Engineer: The target is an LGFP repeat-containing protein, possibly a single domain of it.

Target sequence: MNPTAVDADRPVRTVTWDDFRRALRFGTTGGIVEAIPAMTAKRAEHPEVGEPVGPAAEFPGGRYAREFERGTIIWTADAGAVCLHGMVRDIWVLLGGRSGRLGLPLGDVATDEASGGAEAVFEGGRVAWSAPGGPVVTFA

Starting minibinder: NEEEEEKGVTIPPGMPDAALRRIARRMAKRMFKRLFKGGGKDVKDHKDLIVRHITKVFLKALRKAAKEVEEEAEQQ

The two are predicted to dock like this:
């Protein structure tokens, strides 16, 4: 049985449903399909950040950011969803945020309940904060 | 439609890019429905962003297939 085509002697290509799924799974522009659910789950772990200010926004490299009243969630393929909050997030924003020298966070803010201190590691350095010592920024 | 999902999209030589764009968007909307069936409010609030991204990915795949079929047709 011949497949139906405009010209039976000319070549055709069929892009199947599975081809589309593979293109989406292995695309190099990042994974919006992975990002939104991961960022939603990360926000649920951090209700202290409050309500979203708006929808997630894509930035170059297939990466996503979403702003909240008191926090920022960044998603990348390498780190997954990461939540910045508190004084560490505020310092990061003051230093230019994701466009600044620190770049993107590599993990969530780590807090120490005993000392009240906080810290996070970024592509370009580290931010720590404590009430007695204030902010300490170390560039890589 | 469901028939296109089961059989795929057949691309002959010379298919206009406008047609590829329309197909990409149609397939992206269907993929969104499949991937996020019963999705929560956050997913629904990001539908346009998700569909736009999927459309770009699908369009790239369709353009690649269209280029391959044009090259094969020229060799004959």

Analyst: All the structures and effects discussed here come from computational predictions assessed at the interface, not from measurements.

Engineer: The first design mutates the binder at I11->M, F36->W and V57->T. I11 pairs its backbone with target R13, F36 rests on target V33 and P37, and V57 on target A23 and L24.

Analyst: Predicted affinity is about the same, so the start remains the incumbent. M11 keeps the backbone pairing, and W36 still reaches V33. T57 gives up L24 but hydrogen-bonds to the backbone of target T28. These fairly conservative swaps seem to be tolerated together.

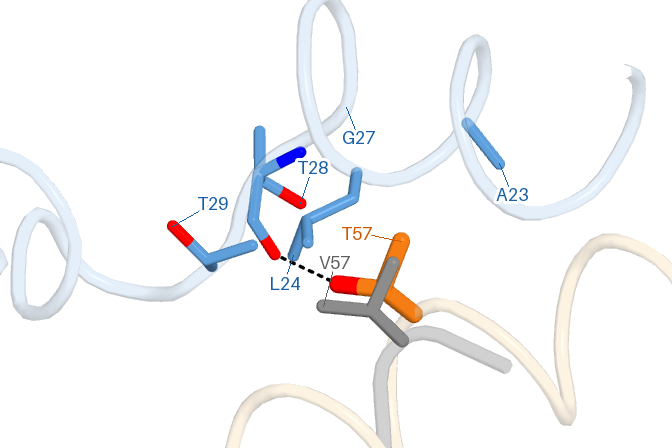
V57->T near target A23, L24 and T28, with the old side chain gray, the new one orange and target residues blue. These views use one predicted model apiece and draw its polar contacts as dashes; the text goes by what most predictions agree on, which may be fewer bonds.

Engineer: What about E5->D, F32->V and K44->E? Only E5 has a steady contact, with target W17.

Analyst: The modelled interface improves, and this becomes the incumbent. D5 stays against W17, while V32 and E44 make no lasting contact. Target R66 gains a salt bridge from binder D45 and a contact from binder H46. Replacing lysine with an acid may help this stretch approach the arginine, but no single mutation can be credited.

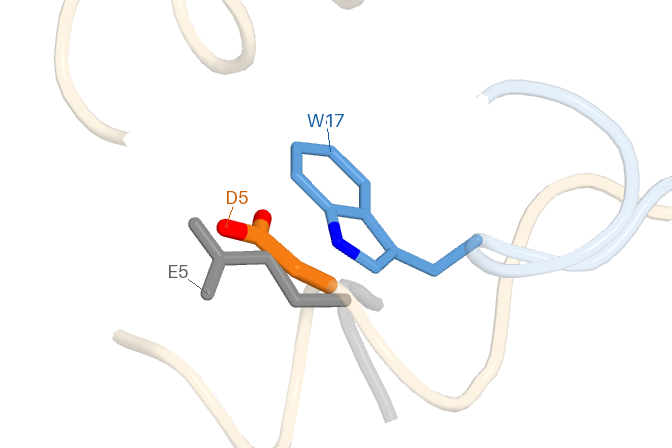
E5->D beside target W17.

Engineer: Next come H46->D, V57->L and E68->D. H46 lies against target I36, P55, A56 and R66, V57 now touches target A23 and T29, and E68 forms a salt bridge with target R13.

Analyst: Predicted affinity falls sharply. D46 keeps a hydrogen bond to the A56 backbone and pairs with R66, but loses the ring's packing. L57 shifts onto target L24, G27 and G30, and the shorter D68 hardly reaches R13. Any of these could contribute.

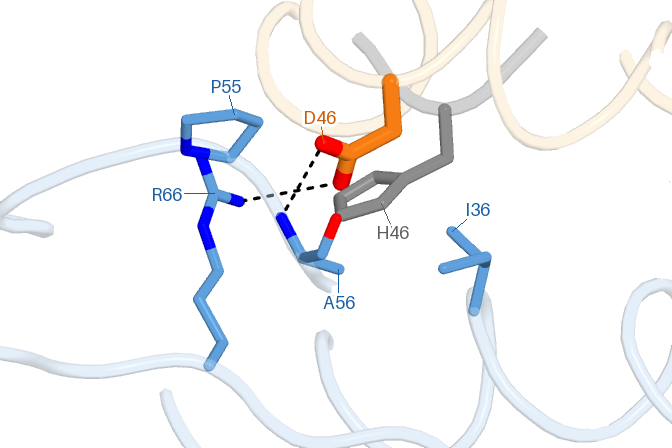
H46->D among target I36, P55, A56 and R66.

Engineer: And M27->Q, R52->Q and F58->W? M27 covers target W17 and F20, R52 pairs with target E58, and F58 sits against F20.

Analyst: The modelled interaction gets much weaker. Q27 hydrogen-bonds to W17 but leaves F20, Q52 loses the salt bridge, and W58 spreads across target V15, W17 and F20. A polar group and extra bulk may both disturb this aromatic patch.

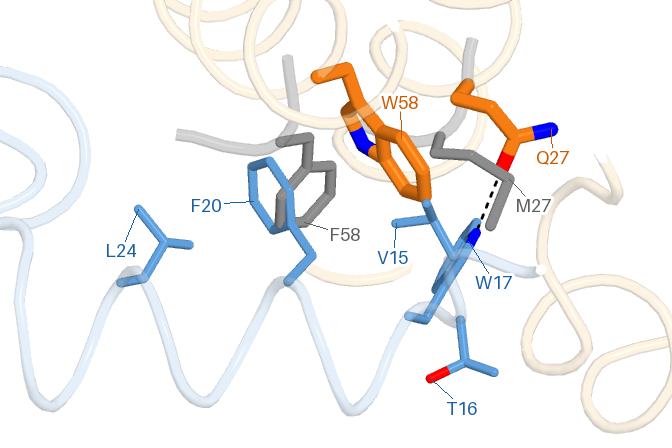
F58->W and M27->Q near target V15, W17, F20 and L24.

Engineer: Take E6->L, I11->E and V57->Q. E6 is near the like-charged target D18, I11 pairs with the target R13 backbone, and V57 touches target A23 and T29.

Analyst: This is predicted to weaken binding greatly, and the binder has no reliable placement, so its contacts can't be read. Replacing two hydrophobic side chains with polar ones could unsettle the fold or the interface.

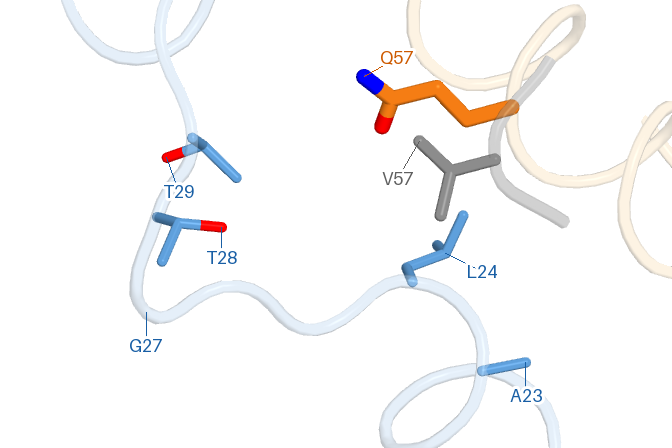
V57->Q near target A23, L24 and T29.

Engineer: What does I54->R do alone? I54 leans on target L24.

Analyst: Predicted affinity is far lower. R54 still touches L24, so the likely cost is placing a long, charged side chain in a hydrophobic spot.

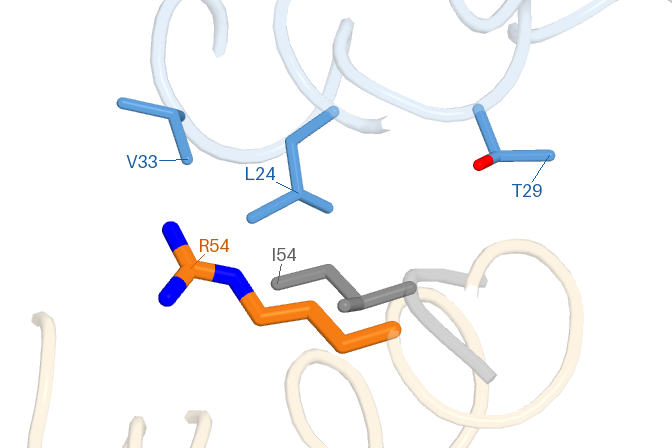
I54->R near target L24, T29 and V33.

Engineer: And R21->K, at a binder position with no steady target contact?

Analyst: The modelled interaction is essentially unchanged, and the incumbent stays. The lysine also stays clear of the target and preserves the charge.

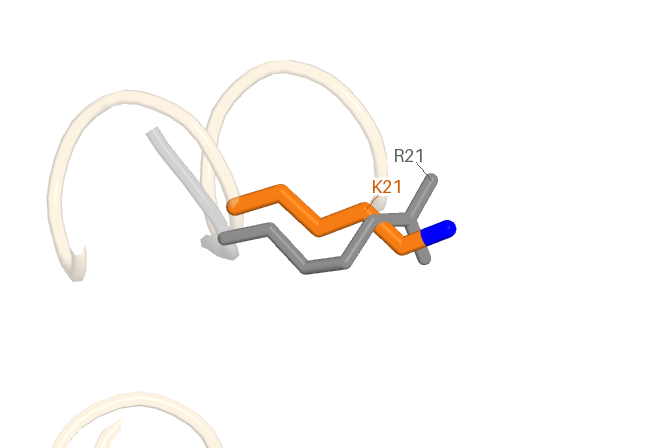
Binder R21->K, with no target residue close enough to draw.

Engineer: D17->E is also in the binder's second helix, away from the target.

Analyst: Predicted affinity holds level, so it isn't kept. The longer acid finds no partner. The salt bridge between binder R52 and target E58 disappears, which suggests it is dispensable.

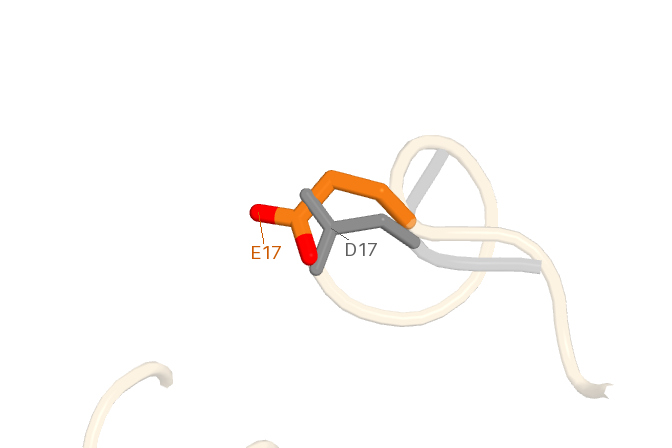
D17->E, with no target residue near enough to show.

Engineer: How about D42->R? D42 touches and hydrogen-bonds to target T40, and forms a salt bridge with target R66.

Analyst: The modelled interface deteriorates severely, leaving no trustworthy bound arrangement. Reversing the charge probably turns attraction to R66 into repulsion.

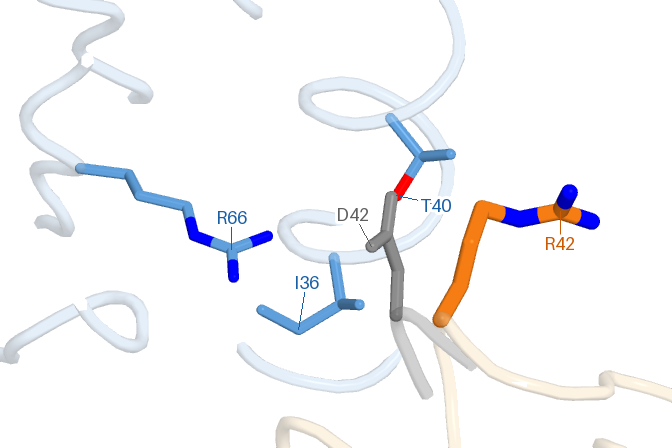
D42->R near target I36, T40 and R66.

Engineer: Next is M27->F, where the methionine lies over target W17 and F20.

Analyst: Predicted affinity barely moves, and the incumbent stands. F27 covers the same rings. Given the earlier glutamine's loss of F20, the position appears suited to a hydrophobic side chain, aromatic or not.

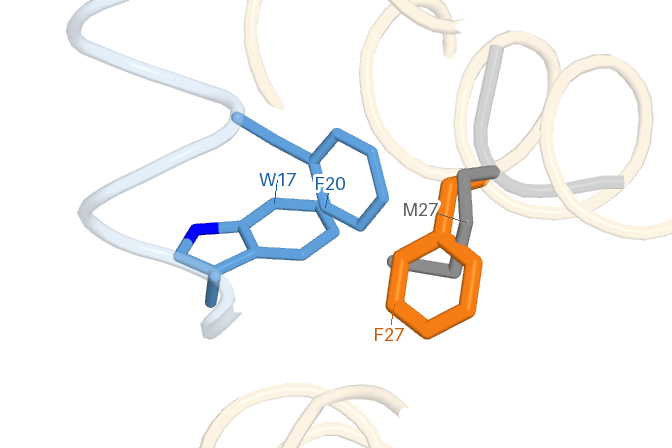
M27->F against target W17 and F20.

Engineer: What about K37->P? This loop lysine has no lasting contact with the target.

Analyst: It is predicted to strengthen binding, and becomes the incumbent. The proline makes no steady contact either, but its binder neighbours do: L35 regains target V33, and F36 regains target P37. Proline restricts the backbone, so it may hold the loop in a shape that presents those side chains.

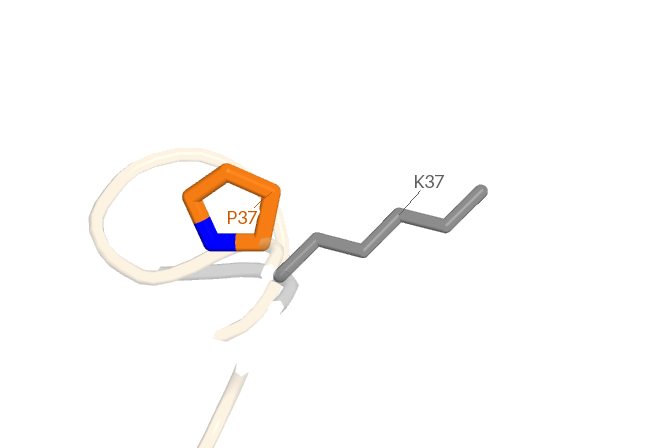
K37->P, with no target residue within drawing range.

Engineer: Now R34->Q, L35->E and V57->I. R34 touches target W17 and sits near the like-charged target R21. L35 contacts target V33, and V57 target A23 and L24.

Analyst: Predicted affinity decreases steeply. Q34 stays on W17 and adds a hydrogen bond, and I57 keeps valine's partners, but E35 only grazes R21 and V33. Trading a hydrophobic contact for a charge is a plausible cause, though it isn't isolated.

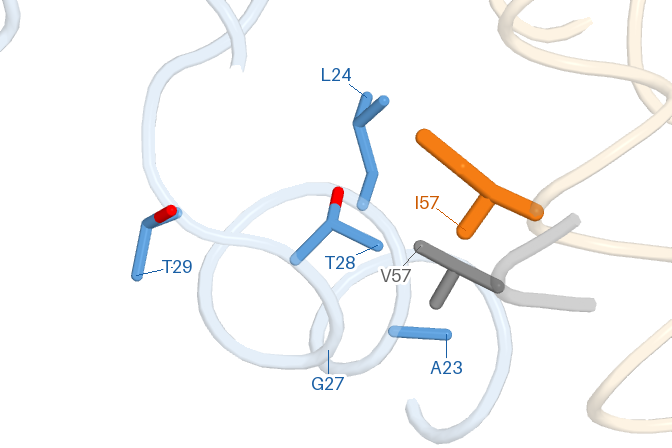
V57->I near target A23 and L24.

Engineer: Consider D5->E, T10->E and H46->D. D5 has a backbone hydrogen bond with target W17, and T10 touches target V12 and hydrogen-bonds to target T14. H46 nestles among target I36, P55, A56 and R66.

Analyst: The modelled interaction is much weaker. E5 and E10 keep touching W17 and V12 but lose those hydrogen bonds. D46 pairs with R66 and loses P55, while binder D42 loses its hydrogen bond to target T40. Both designs carrying D46 show these changes, hinting that aspartate can't replace the ring, although other mutations accompany it each time.

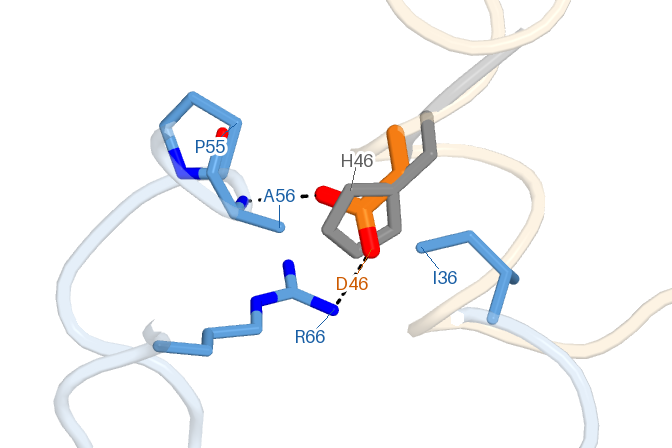
H46->D beside target I36, P55, A56 and R66.

Engineer: And F36->L by itself? F36 lies on target V33 and P37.

Analyst: Predicted affinity drops a long way. L36 holds neither contact, and binder L35 also comes off V33. Tryptophan reached V33 in the first design, so this site probably needs a large aromatic side chain.

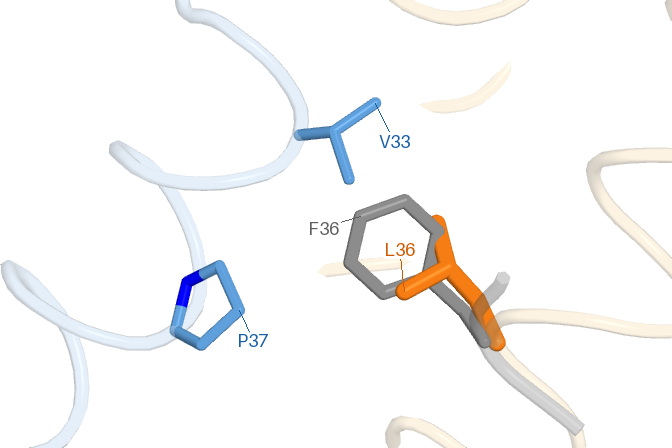
F36->L near target V33 and P37.

Engineer: Then L35->F, L49->R and L62->F. On the target, L35 touches V33, L49 touches I32 and Y64, and L62 touches V15 and F20.

Analyst: The modelled interface deteriorates markedly. F35 loses its contact, while F62 keeps leucine's partners. R49 retains I32 and hydrogen-bonds to the target A56 backbone, but leaves Y64. Binder H53 also loses its hydrogen bonds to target T29 and E58. The arginine may displace that histidine, though the lost V33 contact could matter too.

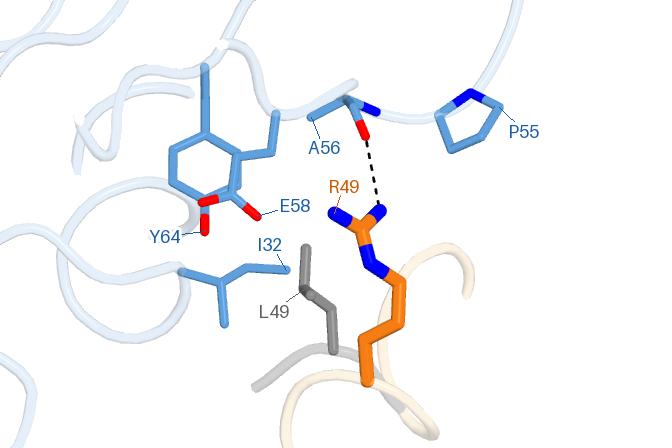
L49->R near target I32, A56, E58 and Y64.

Engineer: What of T10->E, E44->Y and V69->L? T10 contacts target V12 and T14, E44 has no steady partner, and V69 meets target V12 and R13.

Analyst: Predicted affinity is comparable, and none is carried forward. E10 loses the T14 hydrogen bond, Y44 makes no stable contact, and L69 shifts to target P11 and V12. These positions look permissive, making T10->E a less likely cause of the earlier drop.

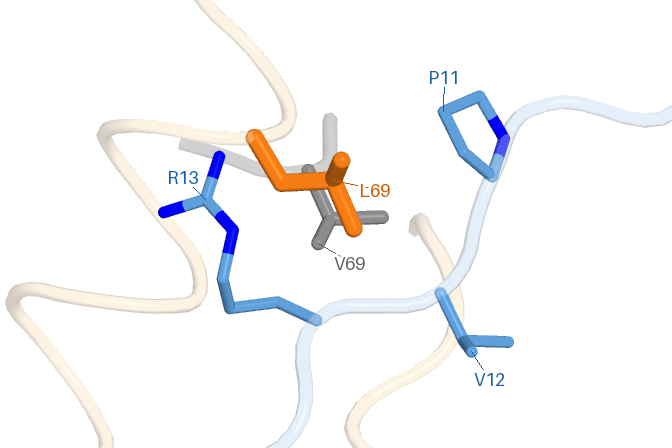
V69->L near target P11, V12 and R13.

Engineer: And D5->Y, replacing the residue that has a backbone hydrogen bond with target W17?

Analyst: The modelled interaction stays much as it is, and so does the incumbent. Y5 rests against W17 in place of the hydrogen bond, so either kind of contact apparently serves.

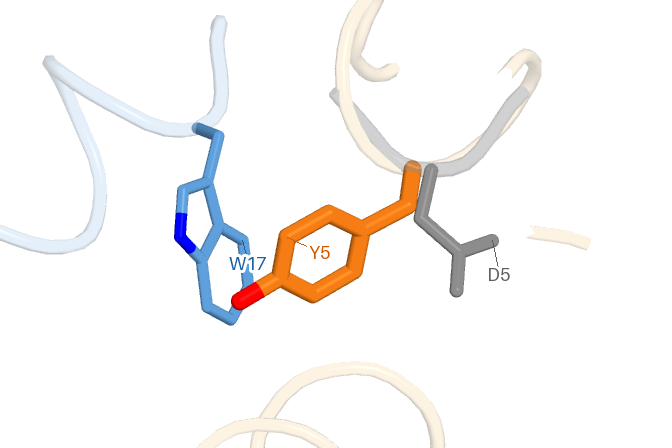
D5->Y beside target W17.

Engineer: How do F58->L, E68->Q and E72->A fare? F58 contacts target F20 and L24. Both glutamates form salt bridges with target R13, and E72 also touches target P11.

Analyst: Predicted affinity is lower. L58 keeps its partners, Q68 hydrogen-bonds to R13, and A72 keeps P11, but the salt bridges are gone. Lost charge pairing is a likely cost, and the smaller leucine may add to it.

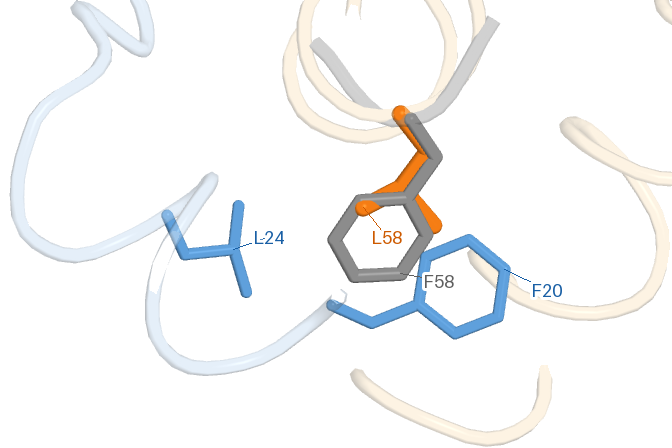
F58->L against target F20 and L24.

Engineer: Which design comes out best overall?

Analyst: The one carrying E5->D, F32->V, K44->E and K37->P. Its predicted affinity is far higher than the start's, and its interface is modelled with confidence.

Final sequence: NEEEDEKGVTIPPGMPDAALRRIARRMAKRMVKRLFPGGGKDVEDHKDLIVRHITKVFLKALRKAAKEVEEEAEQQ

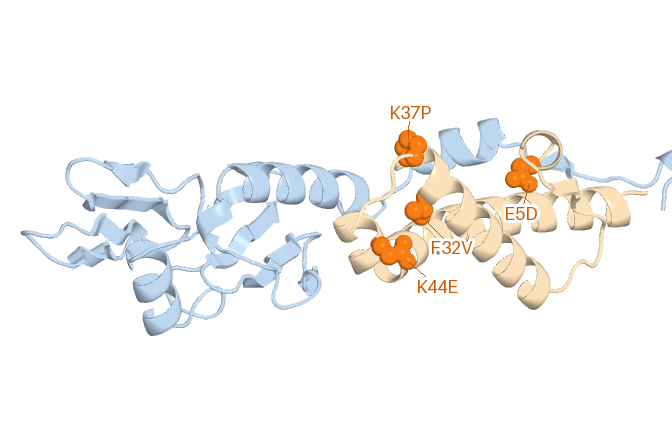
The whole final complex, with the target pale blue, the binder pale orange and side chains that differ from the start as orange spheres.

Engineer: So what does this target want from a binder?

Analyst: The predictions favor hydrophobic cover for target W17, F20 and L24, supplied by binder M27, M31, I54, F58 and L62, next to a strand whose positions 9 and 11 pair with the target's backbone. They favor an aromatic at binder 36 against target V33 and P37, followed by a proline. Acids should face the target's arginines: D42 and D45 at R66, and E68 and E72 at R13.

The clearest things to avoid are arginine at binder 42 or 54 and leucine at 36. Less certainly, because those mutations come in groups, the predictions favor keeping H46, L35 and L49, and a small side chain at 57. Binder positions 5, 10, 17, 21, 44 and 69 appear to leave room for variation.